# Shaping a nanobody against a VRR-NUC domain

The target is a VRR-NUC domain-containing protein from Pseudomonadaceae.

Target sequence: MASKAPLETQEQSNLIKWFRLQYRPIADCLFCIPNGSVLAGGVVARAKQMTRLKKEGLVVGVSDLFLMQPSCKYHGLFIEMKRKTGATVSEDQLKFIERAEKQGYKAVVCKGFEEAKDVIQDYLDVKG

Starting nanobody, numbered sequentially along the chain: EVQLVESGGGLVQAGGFLRLSCELRGSISNSYFMAWFRQAPGKEREFVAGMGSTTEYAEFVKGRFTISRDNAKSTVYLQMSSLKPEDTAIYFCARAVGVSSDTSPLLYYYWGRGTQVTVSS

Folding the sequences together gives this model.
């Protein structure tokens, strides 16, 4: 039943809600990063918007979420949110992940809420 | 920096066995999904077996190969038995960018250089 797989936006929203309840003292340390995935207008208007955003600091391929909390040896955690099924990862997304890892961050592609929740719990549960 | 180093390939008679090893160097996390792929001449790279939160095998190797992991050595193994000439290929170790299984090479960013397995009839 392909139509029952949650959209990336729904999975991300569920994760944010869960995190804010579960980790109240650091609730605002998990936040989204604008990446130009929602732009208004036709092809020309969207291209102009993207050009402006890049001039203002948008990085193509940047992950959807950042957890601004050091843990273990990592400076923070980037999460690329994907739907549960049929997900793909672009070359730009892979290059961002590589850059993040070289800079001492953890960066993980997560297929849905449950997977991202487990990754965050493992990341923050420093017994590893 | 992350490096994947395969070893254990070689020449073997049909019906024989080999154990491939993949050492993860520079990686400090054991949470990522790890996989073996193979590529025969003129063919596309295909998923063989992988291990992370779950273990998954390609249909063509079910019952003959076993993937395992030794976290203390940061090493992933592929135990191959009942080898057939059609198993002849370069075998690649890969680390996914996520924690769950995927048979698509597009979700694997770090790759070893490969180790040759040749099965003579």
């Amino acid at each position: 039943m392909a139509s029952k797989a949650p959209l990336e936006t729904q999975e991300q929203s569920n994760l944010i809600k869960w995190f804010r309840l579960q980790y109240r003292p650091i609730a605002d340390c998990l936040f989204c990063i604008p990446n130009g995935s929602v732009l208004a207008g036709g092809v020309v208007a969207r291209a102009k918007q993207m050009t402006r955003l890049k001039k203002e600091g948008l990085v193509v391929g940047v992950s959807d979420l950042f957890l601004m909390q050091p843990s273990c040896k990592y400076h923070g955690l980037f999460i690329e949110m994907k739907r549960k099924t049929g997900a793909t990862v672009s070359e730009d997304q892979l290059k961002f992940i590589e850059r993040a890892e070289k800079q001492g961050y953890k960066a993980v592609v997560c297929k849905g809420f449950e997977e991202a929740k487990d990754v965050i719990q493992d990341y923050l549960d420093v017994k590893g | 920096e992350v490096q994947l180093v395969e070893s254990g390939g070689g020449l073997v008679q049909a019906g024989g066995f080999l154990r491939l090893s993949c050492e993860l160097r520079g990686s400090i996390s054991n949470s990522y999904f790890m996989a073996w792929f193979r590529q025969a001449p003129g063919k596309e790279r295909e998923f063989v077996a992988g291990m992370g939160s779950t273990t998954e095998y390609a249909e063509f190797v079910k019952g003959r190969f076993t993937i395992s992991r030794d976290n203390a050595k940061s090493t992933v193994y592929l135990q191959m038995s009942s080898l057939k000439p059609e198993d002849t290929a370069i075998y690649f170790c890969a680390r996914a960018v996520g924690v769950s299984s995927d048979t698509s090479p597009l979700l694997y960013y770090y790759w070893g250089r490969g180790t040759q397995v040749t099965v003579s009839s």

All structures and outcomes here are computed rather than measured, so read each effect on binding as a prediction.

## CDR1 and CDR3 along the target's strand and helices

The binder's Tyr32 and Tyr110 both hydrogen-bond to target Glu101, while its Val99 rests against target Glu115 and Val119. If a variant with Y32W, V99K and Y110R were built, would it beat the starting design?

Probably not; it is predicted to fall far short, so the start remains the incumbent, or best design so far. The variant cannot be placed reliably on the target. Positive charges near glutamates may look attractive, but these substitutions disturb several existing contacts at once.

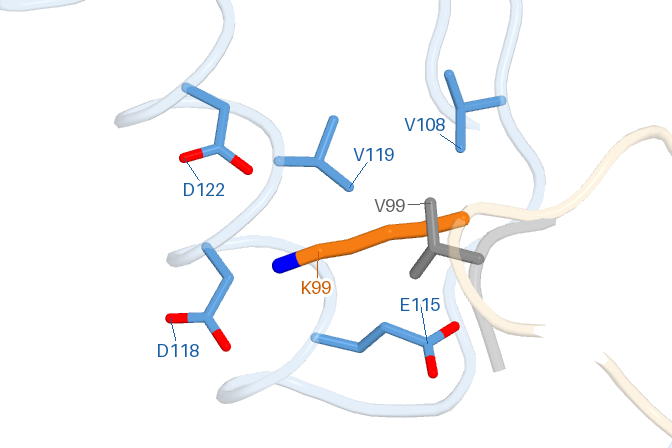
V99K near target Glu115, Asp118 and Val119, with the old side chain in gray, the new one in orange and target residues in blue. In every panel, a dashed line is a polar contact in that particular model; the text follows the consensus of the predictions, so the two can differ.

Binder Val97 nestles among target Leu94, Ile97 and Val109, sharing a backbone hydrogen bond with the last, and binder Leu107 touches target Val89. Should I worry that V97M with L107I might harm binding?

Yes, binding is predicted to worsen. No dependable arrangement of the complex emerges. Both substitutions keep the side chains hydrophobic, which suggests that shape also matters at one or both sites.

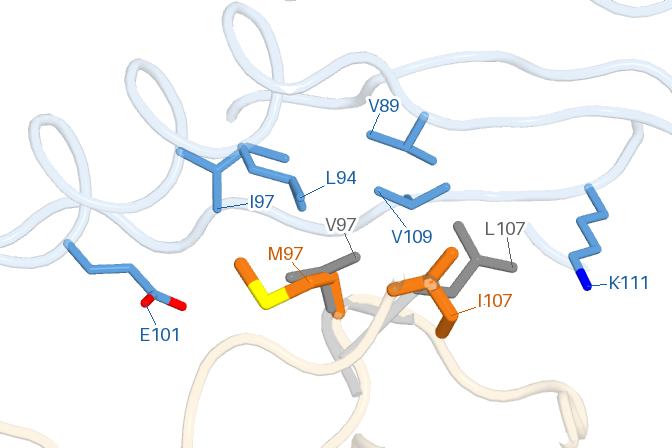
V97M and L107I beside target Val89, Leu94, Ile97 and Val109.

Besides reaching target Glu101, binder Tyr32 lies against target Lys106 and Val108 and hydrogen-bonds to the backbone of Ala107 between them. Where does Y32K land relative to the incumbent when paired with V97M in the valine's hydrophobic niche?

Far below it in predicted binding. Its contacts cannot be trusted, though a lysine here would plausibly be repelled by target Lys106, and the methionine may add its own cost.

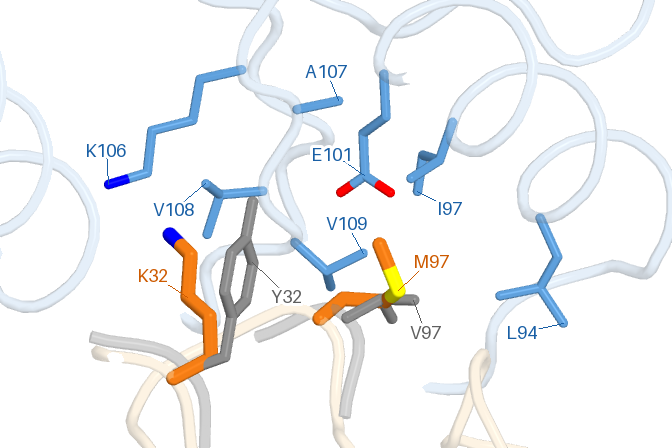
V97M and Y32K laid onto the earlier design's pose, with target Leu94, Ile97, Lys106 and Val108.

Binder Gly98 only grazes target Val108 and Val109, whereas binder Tyr110 leans on and hydrogen-bonds to target Glu101. Would a G98D and Y110M variant outperform the incumbent?

Probably not; it is expected to bind far more weakly. Its position on the target is unresolved. Aspartate may be forcing a charge against nonpolar side chains, and methionine has no hydroxyl to offer the glutamate.

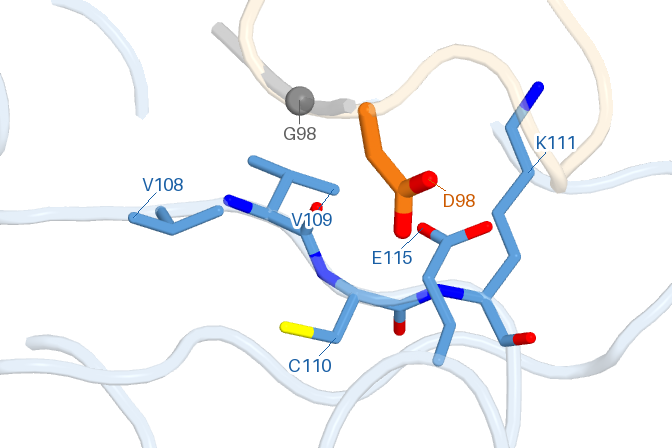
G98D laid onto the earlier design's pose, near target Val108, Val109 and Glu115.

## CDR3 from the Val89 loop to the Glu101 helix

The binder's Gly98 skims the target's strand, its Leu106 brushes target Val89 and Leu94, and its Leu107 sits against Val89 alone. Is there reason to fear that G98A, L106N and L107W will wreck binding?

No, together they are predicted to enhance it, and the variant becomes the incumbent. Trp107 spreads across target Ala87, Thr88, Val89, Val109 and Lys111. Binder Ala98 meets target Val109, Asn106 stays at the margin, and Tyr110 gains contact with target Glu98. The broad indole ring seems the likeliest contributor, although this round does not isolate it.

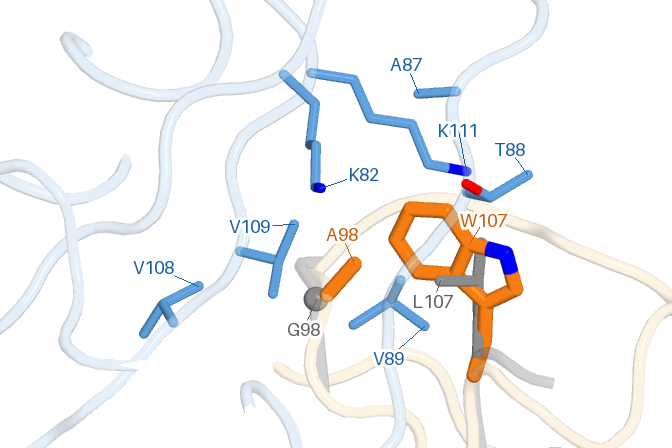
L107W and G98A with target Ala87, Thr88, Val89, Val109 and Lys111.

Binder Arg95 forms a salt bridge with target Glu101, Tyr110 touches target Glu98 and Glu101, and Val97 occupies its hydrophobic niche. Where do R95D, V97I and Y110D leave the design?

Far below the incumbent, by prediction. No convincing complex is found. Two aspartates facing an acidic helix probably replace attraction with repulsion, and the effect of isoleucine cannot be separated from theirs.

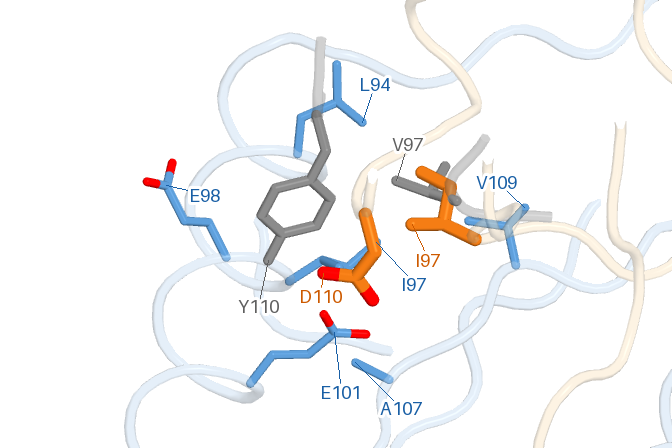
V97I and Y110D near target Leu94, Ile97, Glu98 and Glu101.

In the incumbent, binder Tyr109 lies across target Leu94 and Glu98. Assuming Y109V were built, would it bind better?

Most likely, yes: predicted binding improves, and the substitution is carried forward. The binder's new Val109 keeps the contact with target Glu98 but gives up Leu94. The contacts do not explain the gain; perhaps a compact side chain lets the loop settle more comfortably.

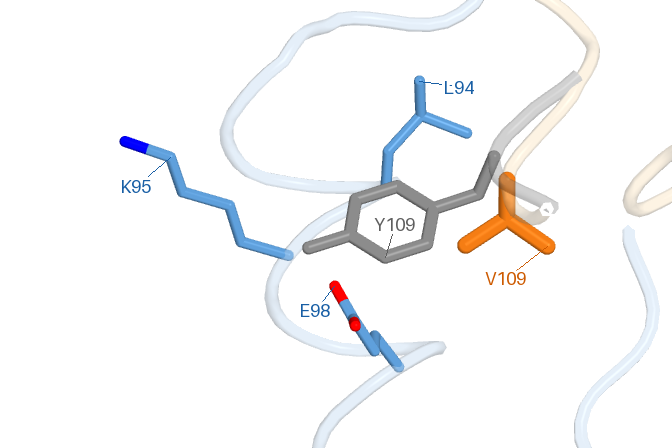
Y109V beside target Leu94, Lys95 and Glu98.

## CDR3 around Lys111 and Glu115

Binder Ala98 now makes only glancing contact with target Val108 and Val109, as does binder Asn106 with target Val89 and Leu94. Should enlarging both, through A98I and N106Y, worry me?

Yes, binding is predicted to worsen sharply. Ile98 presses against target Val109 and Lys111, while Tyr106 remains peripheral and binder Ser101 loses its backbone hydrogen bond to Lys111. Extra bulk at position 98 may push the neighboring backbone out of place, so a new contact need not mean a better fit.

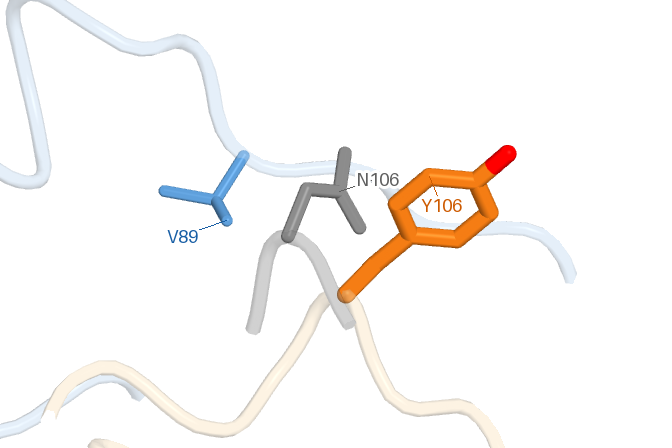
N106Y next to target Val89.

Binder Val99 rests on target Glu115 and Val119. Where does V99G, on its own, land relative to the incumbent?

Its computed binding lands far below. Gly99 loses both contacts and merely brushes target Val109. The valine probably supplies important nonpolar cover for this helix, and glycine may also make the loop more flexible and costlier to hold in place.

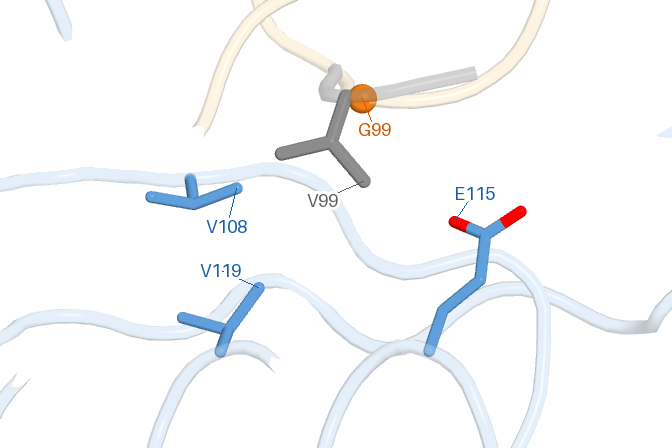
V99G with target Val108, Glu115 and Val119.

Next door, binder Ser100 hydrogen-bonds to target Glu115. Would S100E give a stronger binder than the incumbent?

Probably not; it is predicted to fall short. Glu100 still touches target Glu115, but the hydrogen bond is gone and two negative charges now sit close together. That exchange likely accounts for the decline.

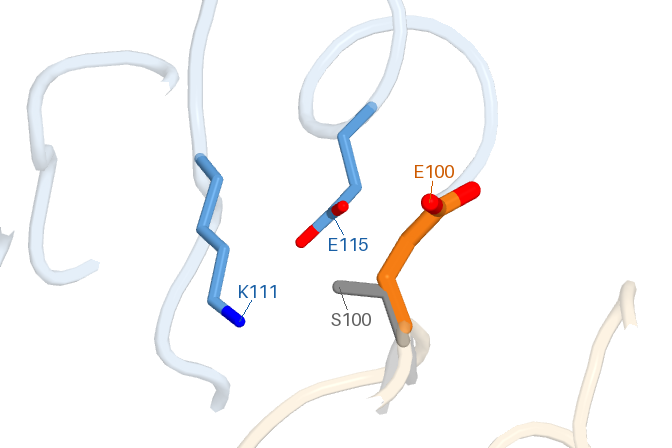
S100E near target Lys111 and Glu115.

## The central strand and its flanks

Binder Val97 pairs its backbone with target Val109 and tucks against target Leu94 and Ile97, while binder Asn106 and Tyr108 hardly reach the target. Could V97P, N106F and Y108V spoil binding?

Yes, a large loss is predicted. The modelling leaves the binding geometry uncertain. Proline is a natural suspect because it lacks an amide hydrogen and restricts the backbone, both unhelpful for pairing with a strand, but the other substitutions may contribute.

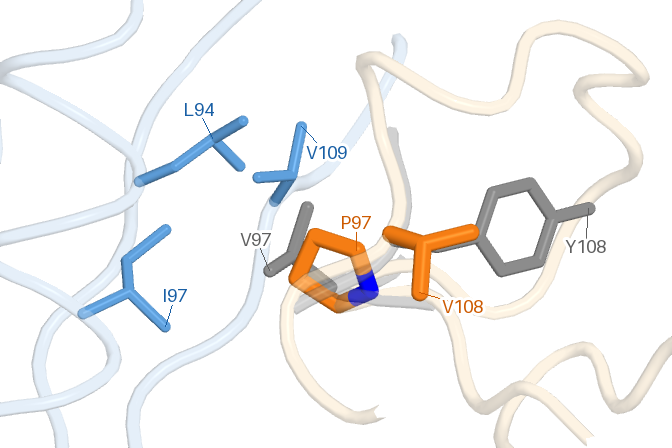
V97P and Y108V beside target Leu94, Ile97 and Val109.

The binder's Ser29 hydrogen-bonds to target Lys106, its Tyr32 covers that lysine and target Val108, and its Tyr108 grazes target Leu94. How does a variant with S29V, Y32L and Y108T compare with the incumbent?

It is predicted to sit far below. There is no credible complex to inspect. Valine cannot reproduce the serine's side-chain hydrogen bond, and leucine may cover the strand less well than a flat ring.

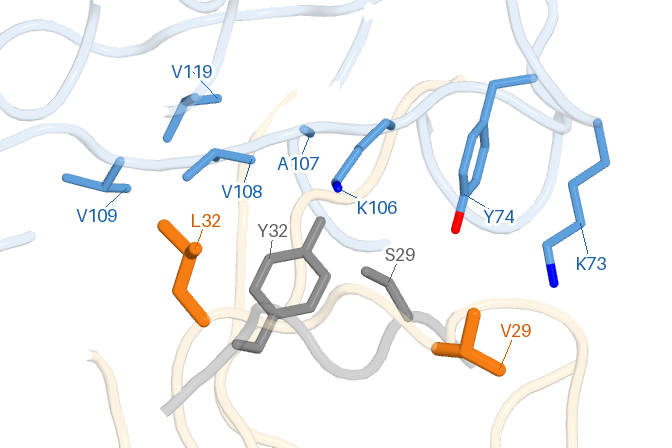
Y32L and S29V laid onto the earlier design's pose, with target Tyr74, Lys106 and Val108.

Binder Trp107 spans the target's Ala87 to Val89 loop and reaches its Val109 and Lys111, while binder Ala98 lightly touches the strand. If A98G and W107T were made together, would they beat the incumbent?

Probably not; expected binding falls far short. Thr107 finds no lasting contact, whereas Gly98 skims the same residues that alanine did. Losing the tryptophan's broad surface is therefore the likelier cause.

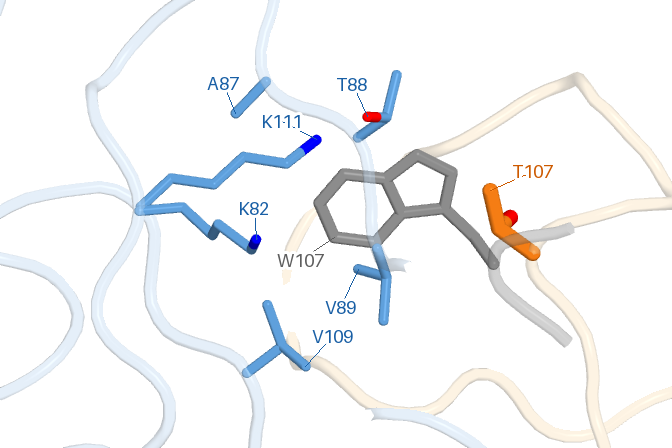
W107T with target Ala87, Thr88, Val89, Val109 and Lys111.

Binder Ser100 hydrogen-bonds to target Glu115, and binder Tyr110 does the same with target Glu101 while resting on Glu98. Should I be uneasy about S100Y with Y110W?

Yes, modelled binding becomes much worse. The variant has no well-defined placement. Both new side chains can donate hydrogen bonds, but their greater size may put the donors in the wrong places for these glutamates.

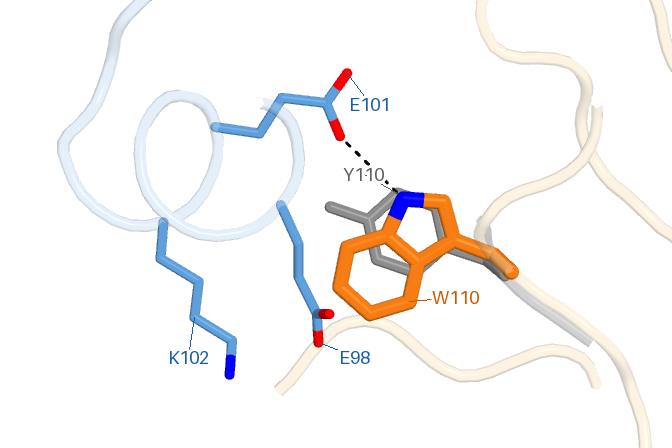
Y110W near target Glu98, Glu101 and Lys102.

Binder Tyr32 covers target Lys106 and Val108 and hydrogen-bonds to target Glu101 and the Ala107 backbone; binder Ser100 bonds to target Glu115. Where does Y32F with S100T land?

Above the incumbent in predicted binding, so it takes over. Phe32 gives up both hydrogen bonds but keeps the ring contacts. Thr100 retains the bond to Glu115 and also fits snugly against it. Elsewhere, binder Ser29 gains a backbone hydrogen bond to target Tyr74, and Trp107 gains one to the backbone of target Ala87. Neither substitution can take sole credit, but the tyrosine's hydroxyl appears dispensable in this setting.

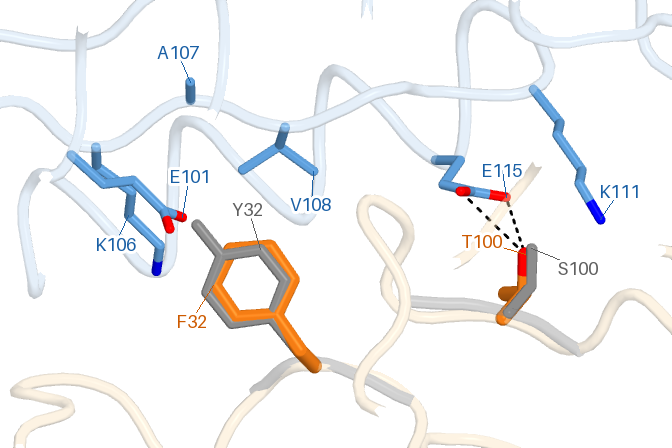
Y32F and S100T with target Glu101, Lys106, Val108 and Glu115.

Binder Asn106 now hydrogen-bonds to the backbone of target Val89, and Trp107 bonds to target Ala87 while covering the surrounding patch. Would restoring the original leucines, through N106L and W107L, improve on the incumbent?

Probably not; the prediction is far weaker binding. Leu106 just brushes target Leu94, and Leu107 reaches only target Val89. Leucine side chains offer neither hydrogen bonds nor the indole's breadth, which probably loosens the hold on this loop.

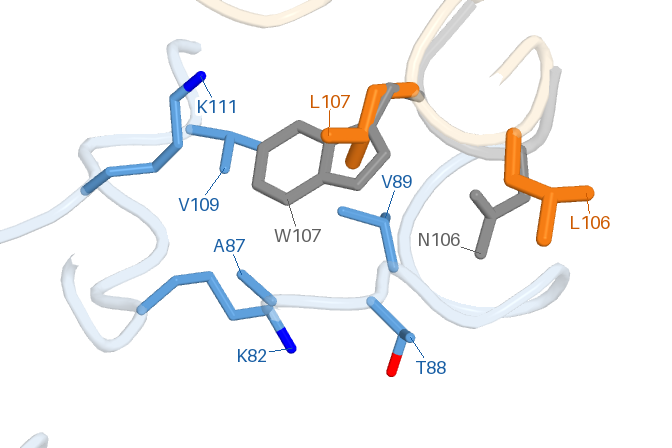
W107L and N106L beside target Ala87, Val89, Val109 and Lys111.

Binder Phe32 lies on target Lys106 and Val108, and binder Val109 touches target Glu98. Are F32D and V109L cause for concern?

Yes, predicted binding drops steeply. Asp32 forms a salt bridge with target Lys106, and Leu109 still touches Glu98. However, binder Ile28 and Ser29 lose their contacts with target Tyr74, and Ser31 loses its hydrogen bond to Lys106. The ring may help seat CDR1 in a way that a charge pair cannot, though the larger leucine could also cost something.

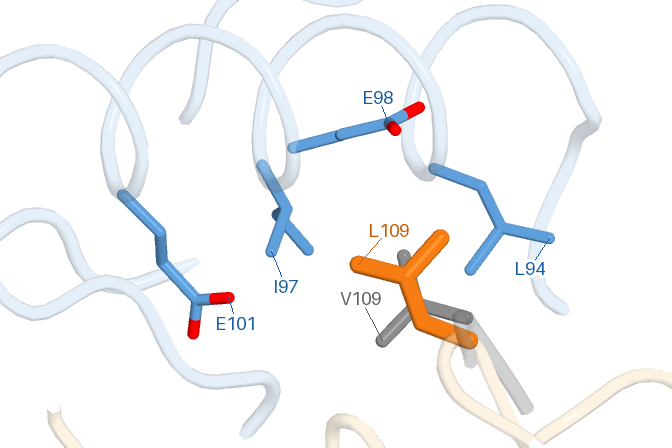
V109L near target Leu94, Ile97, Glu98 and Glu101.

## The interface as a whole

Which design comes out best?

The one carrying Y32F, G98A, S100T, L106N, L107W and Y109V. It is predicted to bind far better than the start, and its interface is modelled with confidence.

Final sequence: EVQLVESGGGLVQAGGFLRLSCELRGSISNSFFMAWFRQAPGKEREFVAGMGSTTEYAEFVKGRFTISRDNAKSTVYLQMSSLKPEDTAIYFCARAVAVTSDTSPNWYVYWGRGTQVTVSS

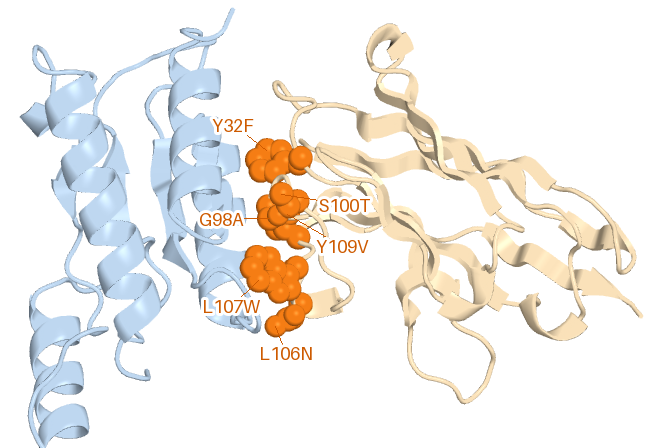
The whole final complex, with the target in pale blue, the binder in pale orange and side chains that differ from the start as orange spheres.

What does this target want from a binder?

The predictions favor a closely fitted, nonpolar center in CDR3: valine at 97 pairing with the target's strand, a small residue such as alanine at 98, and valine at 99 against target Glu115 and Val119. On either side they favor rings, with Trp107 covering the target's Ala87 to Val89 loop and Phe32 lying on target Lys106 and Val108. At binder position 109, compact valine is preferred to tyrosine.

Polar partners complete the modelled interface. The binder's Arg95 and Tyr110 meet target Glu101, its Thr100 meets Glu115, its Ser101 and Asp102 meet Lys111, its Ser29 and Ser31 meet Lys106, and its Asn106 reaches the backbone of Val89. Some of these were never varied, and most others changed only in combination.

The clearest predicted liabilities are removing the side chain at binder position 99 and placing an acid at 100. Combined substitutions also argue against charge at 32, acids facing target Glu101, proline or methionine at 97, bulk at 98 and a smaller side chain at 107.